Biochemist: The target is an archaeal dihydropteroate synthase: MLVISERINGLFAAVGRAIDARDEKFIQQHAVQQMECGAQALDLNVGPGRDDGPAAMEWLVRTVQEVSDLPLCIDTPGIKTMTAGVKACRNKLIINSTTAEINKMQALFPLAREHDADVICLTMDERGVPNDSESRAEMAMLMMTTAMEHEIMPDRLLLDPLVMPIKAAQDQAMKVIKAMQLFQTLNDPAPRTVVGLSNVSNGAKERSILNRTFLAMLMGAGLGAAIVDVQDAELMAIIKAGELLKAEKLYCDDFLRA

The starting nanobody, numbered sequentially, is: QVQLVESGGGLVRPGGSLRLSCAASGSISDFDYVGWYRQAPGKQRELVARITKSGYTQYADSVKGRFTISRDNAKNAVYLQMNSLKPEDTAVYYCNAGLVTSPLIFYWGQGTQVTVSS

Computed backbone of the complex, before any changes:
């Protein structure tokens, strides 16, 4: 499973302050810490509400890639901010994200083709997140067919069923799992899937056990990638154990040791 | 970062009206949606109404035609006009603002009680 660190995000107060101050040392030490925790890719998000989004993203990408060769997941809803991050990046790219909005796909699929980037596709449009699994699958099909029209093959896509907070929408966790199962029927070979795992526990008191439990359920359902808190060592242990139980790695008694 | 404060709740007779207001301490124009949830005792929290960044509205089936959501981005405010109130509308009503990112950002207000009884 592809493990993407969520922690280089301006929503975290210390990271937000470091971006504001252009504090290279803090960002680089933070990136190294994520790699040491087992991240296989780094999600880069400058945080919402910035007037300088494009400049901040360009700076963040350049700063992180000085100390990391990992794939960079450029995380912004803004097309200008995305373009600035993509153009600054020398590492392998993941665009996070497009939606099923036509204007967004028309901007981001050509950008992905030009820069040989993978694309996270959120199964939503301008009407918001669908309430059911079937509507998520319909949007996934639309984005897959639209990507192919732009010469982006399905193996460049990561389909996101949109994990919702249990506190806000308790019925959605199992609908996300069903949506992932429906996504597997949309192409042969089955398309890859990704989630922002921490969304499930947003606003909940017992976040860690909710995140760890839902990750195990999603791995059993065929999850291909996850944006997670790699600083949660028990979560990372569950990922390693899950890969053994799925027969994706050979068992040895020392499987938790790197 | 963003704080949401609800007002306008209270006791009302069946068939009456209330207008809920939600004041945000910061800009809400960039959020993917803002809206109202409610929770009655012993029940799951449920979406009542939301309005997206693009202006699309969604309502729970139980409130369609009776409730109207609106927003004022200049005032950073969200409103819920509730007409033809029924006893089953009795709940704590929560303002919400959401940004679909990873991790997802959901801001919640403290809630305002709406009680519909004869």
């Amino acid at each position: 499973m592809l493990v993407i660190s969520e922690r280089i995000n301006g929503l975290f107060a210390a990271v937000g302050r470091a971006i504001d101050a252009r504090d290279e040392k803090f960002i680089q030490q933070h990136a190294v810490q994520q790699m040491e925790c087992g991240a296989q890719a780094l999600d880069l998000n400058v945080g919402p509400g910035r007037d300088d989004g494009p400049a901040a993203m360009e700076w963040l990408v350049r700063t992180v890639q000085e100390v990391s060769d990992l794939p960079l997941c450029i995380d912004t809803p803004g097309i200008k901010t995305m373009t600035a991050g993509v153009k600054a990046c020398r590492n392998k790219l993941i665009i996070n994200s497009t939606t099923a909005e036509i204007n967004k796909m028309q901007a981001l699929f050509p950008l992905a083709r030009e820069h040989d980037a993978d694309v996270i596709c959120l199964t939503m449009d301008e009407r918001g997140v669908p309430n059911d699994s079937e509507s998520r699958a319909e949007m996934a099909m639309l984005m897959m067919t639209t990507a192919m029209e732009h010469e982006i093959m399905p193996d460049r896509l990561l389909l996101d069923p949109l994990v919702m907070p249990i506190k806000a929408a308790q019925d959605q966790a199992m609908k996300v799992i069903k949506a992932m199962q429906l996504f597997q029927t949309l192409n042969d070979p089955a398309p890859r899937t990704v989630v922002g795992l921490s969304n499930v526990s947003n606003g909940a008191k017992e976040r860690s056990i909710l995140n760890r439990t839902f990750l195990a359920m999603l791995m059993g359902a065929g999850l291909g990638a996850a944006i997670v808190d790699v600083q949660d060592a028990e979560l990372m242990a569950i990922i390693k154990a899950g890969e053994l139980l799925k027969a994706e790695k050979l068992y040895c008694d020392d499987f938790l040791r790197a | 970062q963003v704080q949401l404060v609800e007002s306008g709740g209270g006791l009302v007779r069946p068939g009456g009206s209330l207008r809920l207001s939600c004041a945000a301490s910061g800009s809400i124009s960039d959020f993917d949606y803002v809206g109202w949830y409610r929770q009655a005792p012993g029940k799951q929290r449920e979406l009542v109404a939301r309005i997206t960044k693009s202006g699309y509205t969604q309502y729970a089936d139980s409130v369609k035609g009776r409730f109207t959501i609106s927003r004022d981005n200049a005032k950073n405010a969200v409103y819920l006009q509730m007409n033809s109130l029924k006893p089953e509308d009795t709940a704590v009503y929560y303002c919400n603002a959401g940004l679909v990112t990873s991790p997802l950002i959901f801001y919640w207000g403290q809630g305002t009680q709406v009680t519909v009884s004869s």

Structural biologist: All structures and binding effects here come from computation rather than measurement.

Biochemist: What happens with arginine in place of both Tyr56 in CDR2 and Ser102 in CDR3?

Structural biologist: The variant scores far below the starting design, with no reliable placement on the target. Originally, Tyr56 rests against the target's Glu126 and Arg127, while Ser102 touches Ile227 and hydrogen-bonds through its backbone to Asn9. Arginine might repel Arg127 or crowd the space around 102. The starting sequence remains the working design.

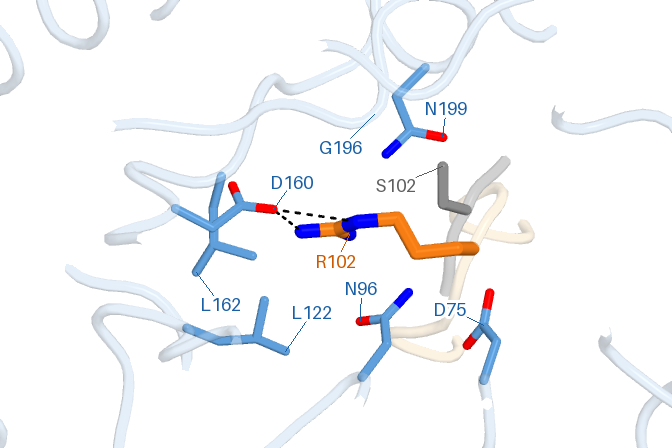
Arginine in place of Ser102, near target Asn96, Asp160 and Asn199, with the old side chain gray, the new one orange and target residues blue. Dashes in these pictures mark polar contacts in a single prediction; some don't hold up in repeat predictions, and the text doesn't count them.

Biochemist: And tyrosine in place of Arg50, with serine in place of Tyr56?

Structural biologist: That CDR2 pair is far less likely to bind, by the model, and has no dependable pose. It removes both the arginine that hydrogen-bonds to the target's Val129 backbone and the ring covering the same loop. Either loss could matter.

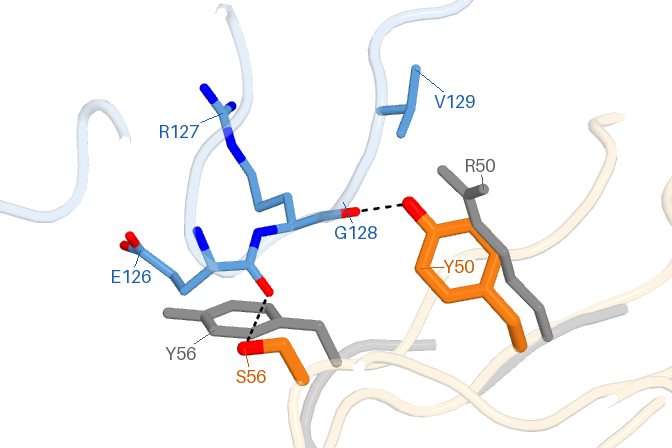
Tyrosine in place of Arg50 and serine in place of Tyr56, beside target residues Glu126 to Val129.

Biochemist: How about leucine in place of Arg50 and arginine in place of Ser54?

Structural biologist: This also falls far below the working design, without a trustworthy pose. Ser54, in CDR2, only grazes the target's Glu126. Leucine cannot make Arg50's side-chain hydrogen bond, so I suspect that mutation, though it isn't isolated.

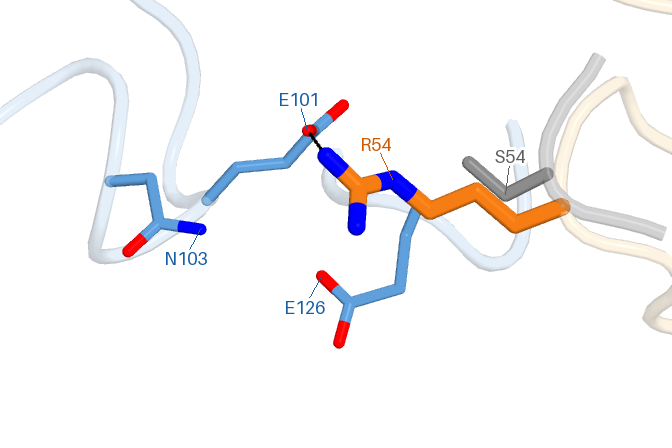
Arginine in place of Ser54, with target Glu101, Asn103 and Glu126.

Biochemist: In CDR3, what about threonine in place of Gly98 and asparagine in place of Pro103?

Structural biologist: The pair scores above the working design and replaces it. Position 98 makes no consistent contact either way. Proline brushes the target's Asn9 and Leu11, whereas asparagine lightly meets Glu6, Asp43 and Asp75, acidic neighbours that could suit its amide. The binder's Tyr33 also gains contact with Gly128 and Val129, including a hydrogen bond. Neither mutation can take sole credit.

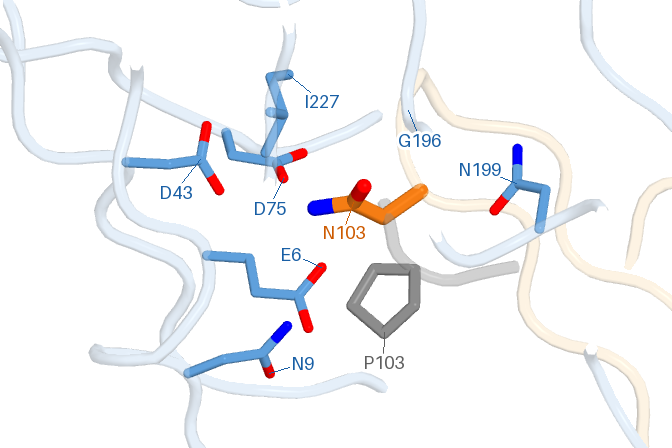
Asparagine in place of Pro103, near target Glu6, Asp43 and Asp75.

Biochemist: Does arginine in place of both Ser102 and Asn103 suit those acids?

Structural biologist: By the model, binding becomes far less likely, and no convincing pose emerges. In the working design, Ser102 hydrogen-bonds to the target's Asn96 and Asp160. Two long side chains probably overfill this site despite their complementary charge.

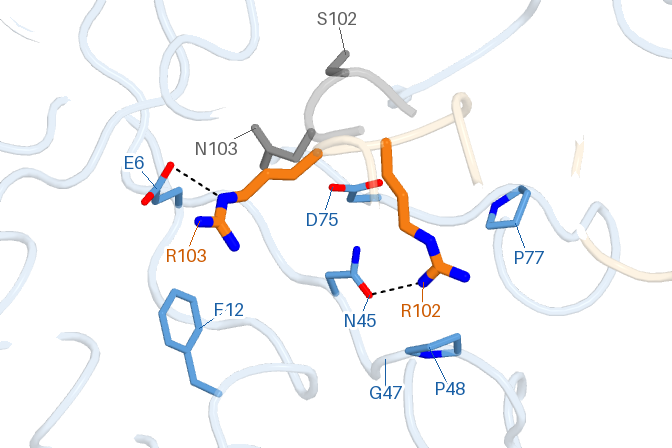
Arginine in place of Ser102 and Asn103, with target Glu6, Asn45 and Asp75.

Biochemist: What does alanine in place of Tyr56 do alone?

Structural biologist: It scores below the working design. Tyrosine lies against the target's Glu126 and Arg127, while alanine hardly reaches Glu126. The broad ring appears to supply useful packing.

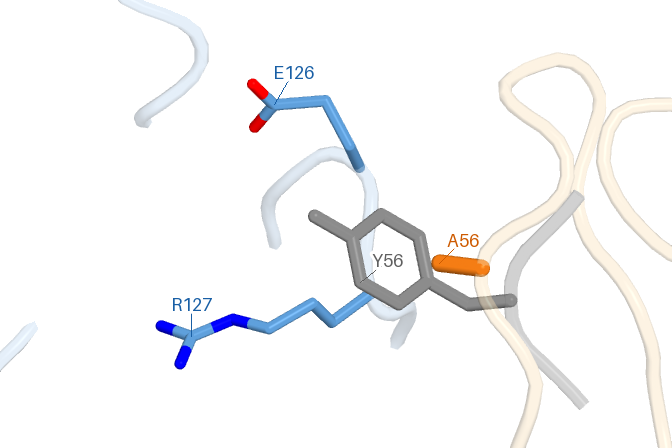
Alanine in place of Tyr56, beside target Glu126 and Arg127.

Biochemist: And leucine in place of Phe106, in CDR3?

Structural biologist: The two score about level, so phenylalanine stays. Leucine keeps contact with the target's Pro165 and Asn202 but loses Ala168, and the binder's Thr101 gains a backbone hydrogen bond to Asn199. The ring seems dispensable.

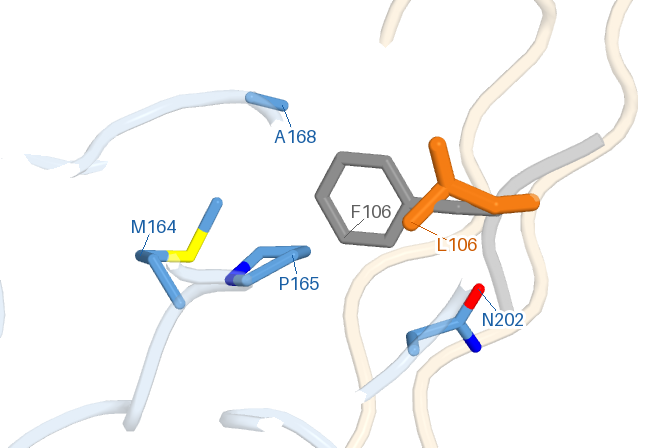
Leucine in place of Phe106, with target Pro165, Ala168 and Asn202.

Biochemist: The next step puts phenylalanine in place of Thr101.

Structural biologist: That is less likely to bind, by the model. Threonine, in CDR3, skims the target's Asp75, Leu122, Leu162 and Asn199; phenylalanine presses against Asn45 and Pro77. The binder's Leu99 gains contact with Pro48, and its Arg45 leaves the like-charged Lys167. These apparent gains don't explain the decline.

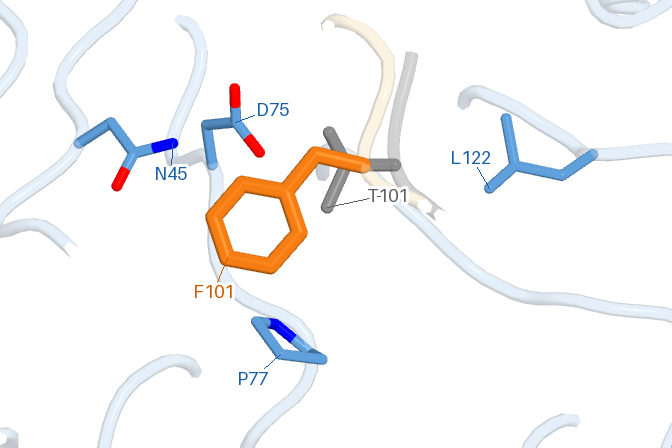
Phenylalanine in place of Thr101, near target Asn45, Asp75 and Pro77.

Biochemist: What of leucine in place of Ser54, with serine in place of Asn103?

Structural biologist: Together they score below the working design. Position 54 still just brushes the target's Glu126. Serine at 103 stays near Asp75 but loses light contacts with Glu6, Asp43 and Gly196, so it may be too short.

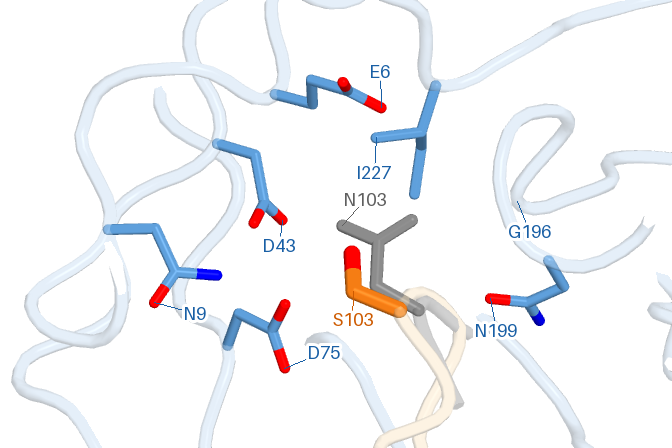
Serine in place of Asn103, with target Glu6, Asp43 and Asp75.

Biochemist: In CDR1, how does leucine in place of Asp32 fare?

Structural biologist: The model makes it less likely to bind. Aspartate scarcely touches the target's Met124, whereas leucine nestles against Met124 and Gly128, and the binder's Leu99 again meets Pro48. The contacts leave this loss unexplained.

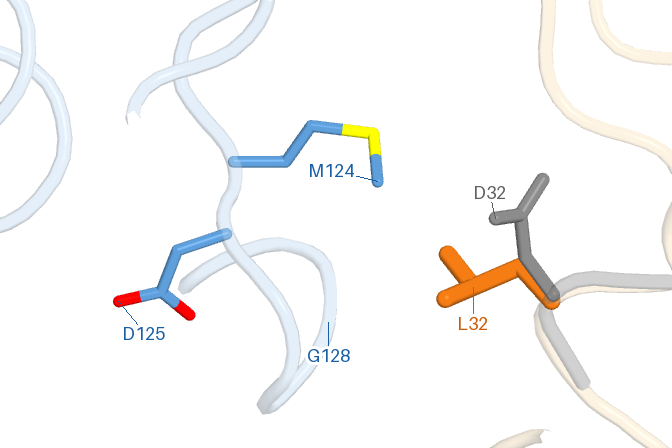
Leucine in place of Asp32, beside target Met124, Asp125 and Gly128.

Biochemist: Suppose we take arginine in place of Ser54 and aspartate in place of Ser102?

Structural biologist: The result is roughly a tie, and the working design stands. Arg54 forms a salt bridge with the target's Glu101 and leans on Glu126. Asp102 trades serine's hydrogen bonds for one to the Gly196 backbone and sits near the like-charged Asp160. Gains and costs may cancel. Arginine's being tolerated here strengthens my earlier suspicion about losing Arg50.

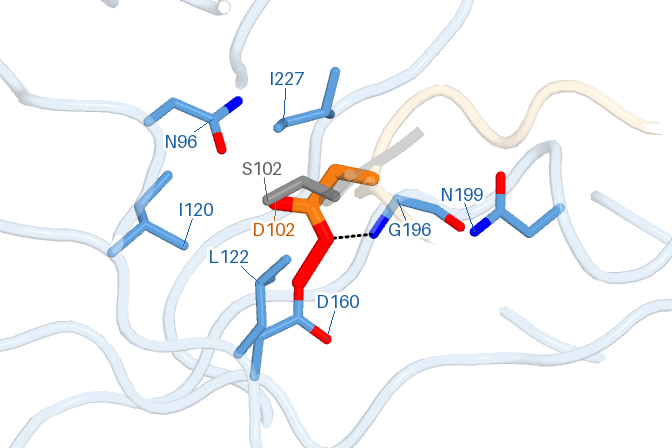
Aspartate in place of Ser102, near target Asn96, Asp160 and Gly196.

Biochemist: And isoleucine in place of Thr52, with serine in place of Asn103?

Structural biologist: That combination scores below the working design. Isoleucine, in CDR2, still touches the target's Arg127 but lacks the hydroxyl that bonds to the Glu126 backbone, although the binder's Ser54 picks up such a bond. Ser103 loses touch with the acids, and Tyr33 stops packing against target Val129. Either mutation could be responsible.

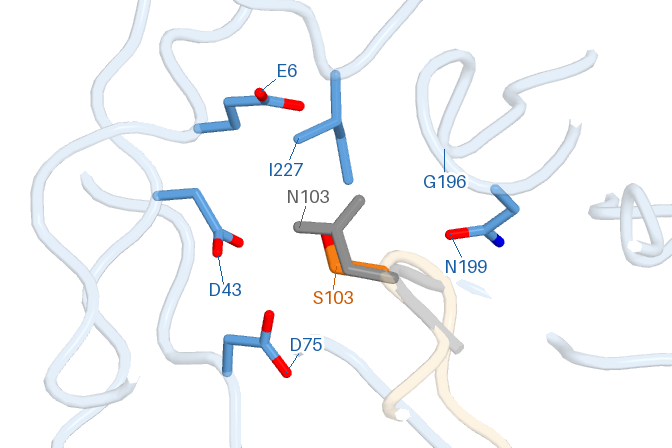
Serine in place of Asn103, with target Asp43, Asp75 and Asn199.

Biochemist: What about glutamate in place of Tyr33 in CDR1, and asparagine in place of Gln58 in CDR2?

Structural biologist: This variant is more likely to bind, by the model, and becomes the working design. Glu33 retains a hydrogen bond to the target's Val129 backbone while giving up the ring's packing, and the binder's Arg50 now settles against Gly128. Asn58 grazes Asn131, where glutamine had no lasting contact. Arg50 may fit better, but the mutations' shares are unresolved.

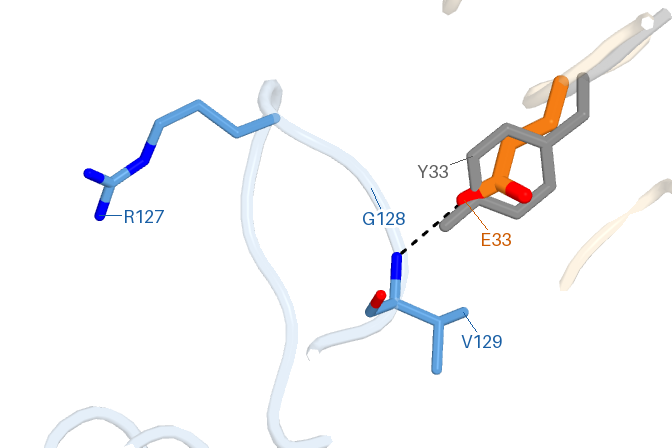
Glutamate in place of Tyr33, beside target Arg127, Gly128 and Val129.

Biochemist: What if we restore glutamine in place of Asn58 and proline in place of Asn103?

Structural biologist: The design scores below the working one. Position 58 remains peripheral, but proline loses contact with the target's acids. The binder's Ser102 also loses hydrogen bonds to Asn96 and Asn199, and Val100 leaves Val129. Proline's rigid backbone may reshape CDR3 unfavourably.

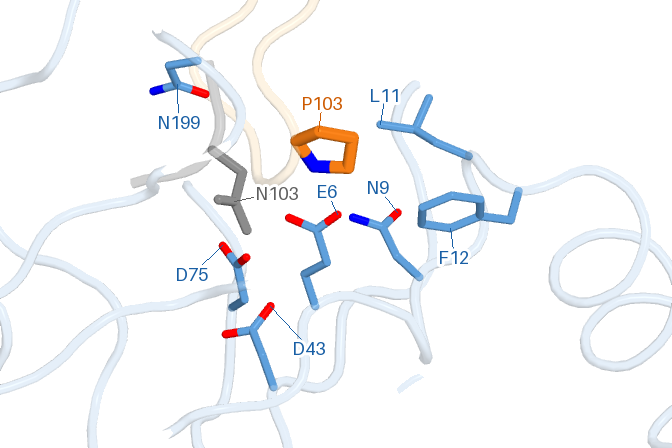
Proline in place of Asn103, with target Asp43, Asp75 and Asn199.

Biochemist: And aspartate in place of Phe106?

Structural biologist: It scores above the working design and is carried forward. Phenylalanine rests on the target's Met164 and Pro165; aspartate instead hydrogen-bonds to Asn202. The binder's Leu104 gains packing against Pro165 and a backbone bond to Asn202, though Tyr37 loses Ala168. Since leucine at 106 made little difference earlier, the gain plausibly comes from these hydrogen bonds.

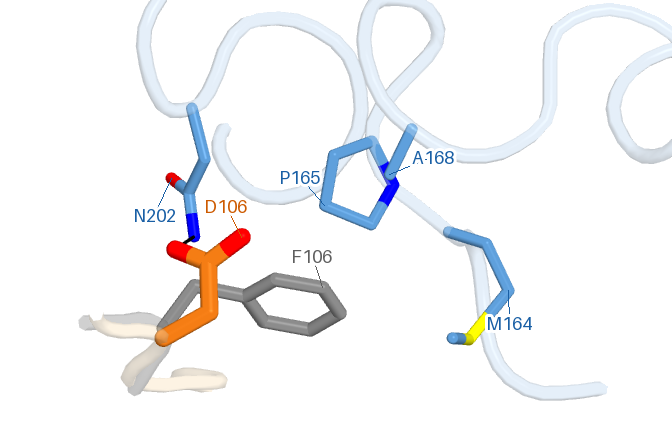
Aspartate in place of Phe106, near target Met164, Pro165 and Asn202.

Biochemist: Which design is best overall?

Structural biologist: The one carrying Glu33, Asn58, Thr98, Asn103 and Asp106. It scores far above the start, with a confidently predicted interface: QVQLVESGGGLVRPGGSLRLSCAASGSISDFDEVGWYRQAPGKQRELVARITKSGYTNYADSVKGRFTISRDNAKNAVYLQMNSLKPEDTAVYYCNATLVTSNLIDYWGQGTQVTVSS

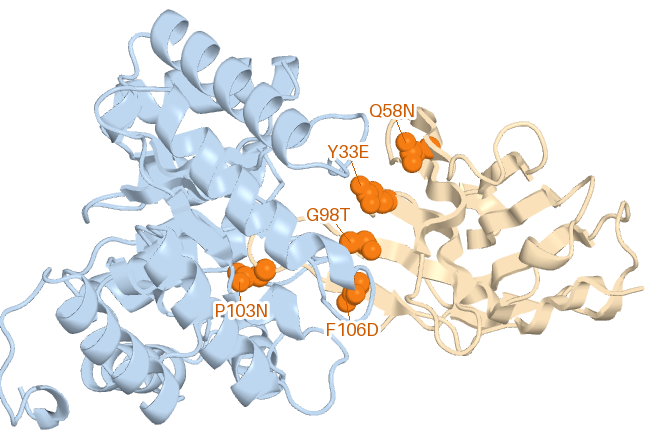
The final complex, with the target pale blue, the binder pale orange and side chains differing from the start as orange spheres.

Biochemist: So what does this target want from a binder?

Structural biologist: The predictions favor hydrogen bonds to the backbone of its Glu126 to Val129 loop, supplied by the binder's Glu33, Arg50 and Thr52, with Tyr56's ring alongside.

In CDR3, they favor compact polar residues: Ser102 bonding to the target's Asn96 and Asp160, Asn103 now bonding to Asp43 and Asp75, and Asp106 to Asn202. Hydrophobic side chains complete the fit, with Val100 against Met124, Val129 and Leu162, Leu104 against Met164 and Pro165, and Ile105 against Leu11 and Pro48.

They disfavor alanine at 56, leucine at 32 and phenylalanine at 101. On evidence from paired mutations only, they also argue against replacing Arg50, arginine at 102, and arginine, serine or proline at 103.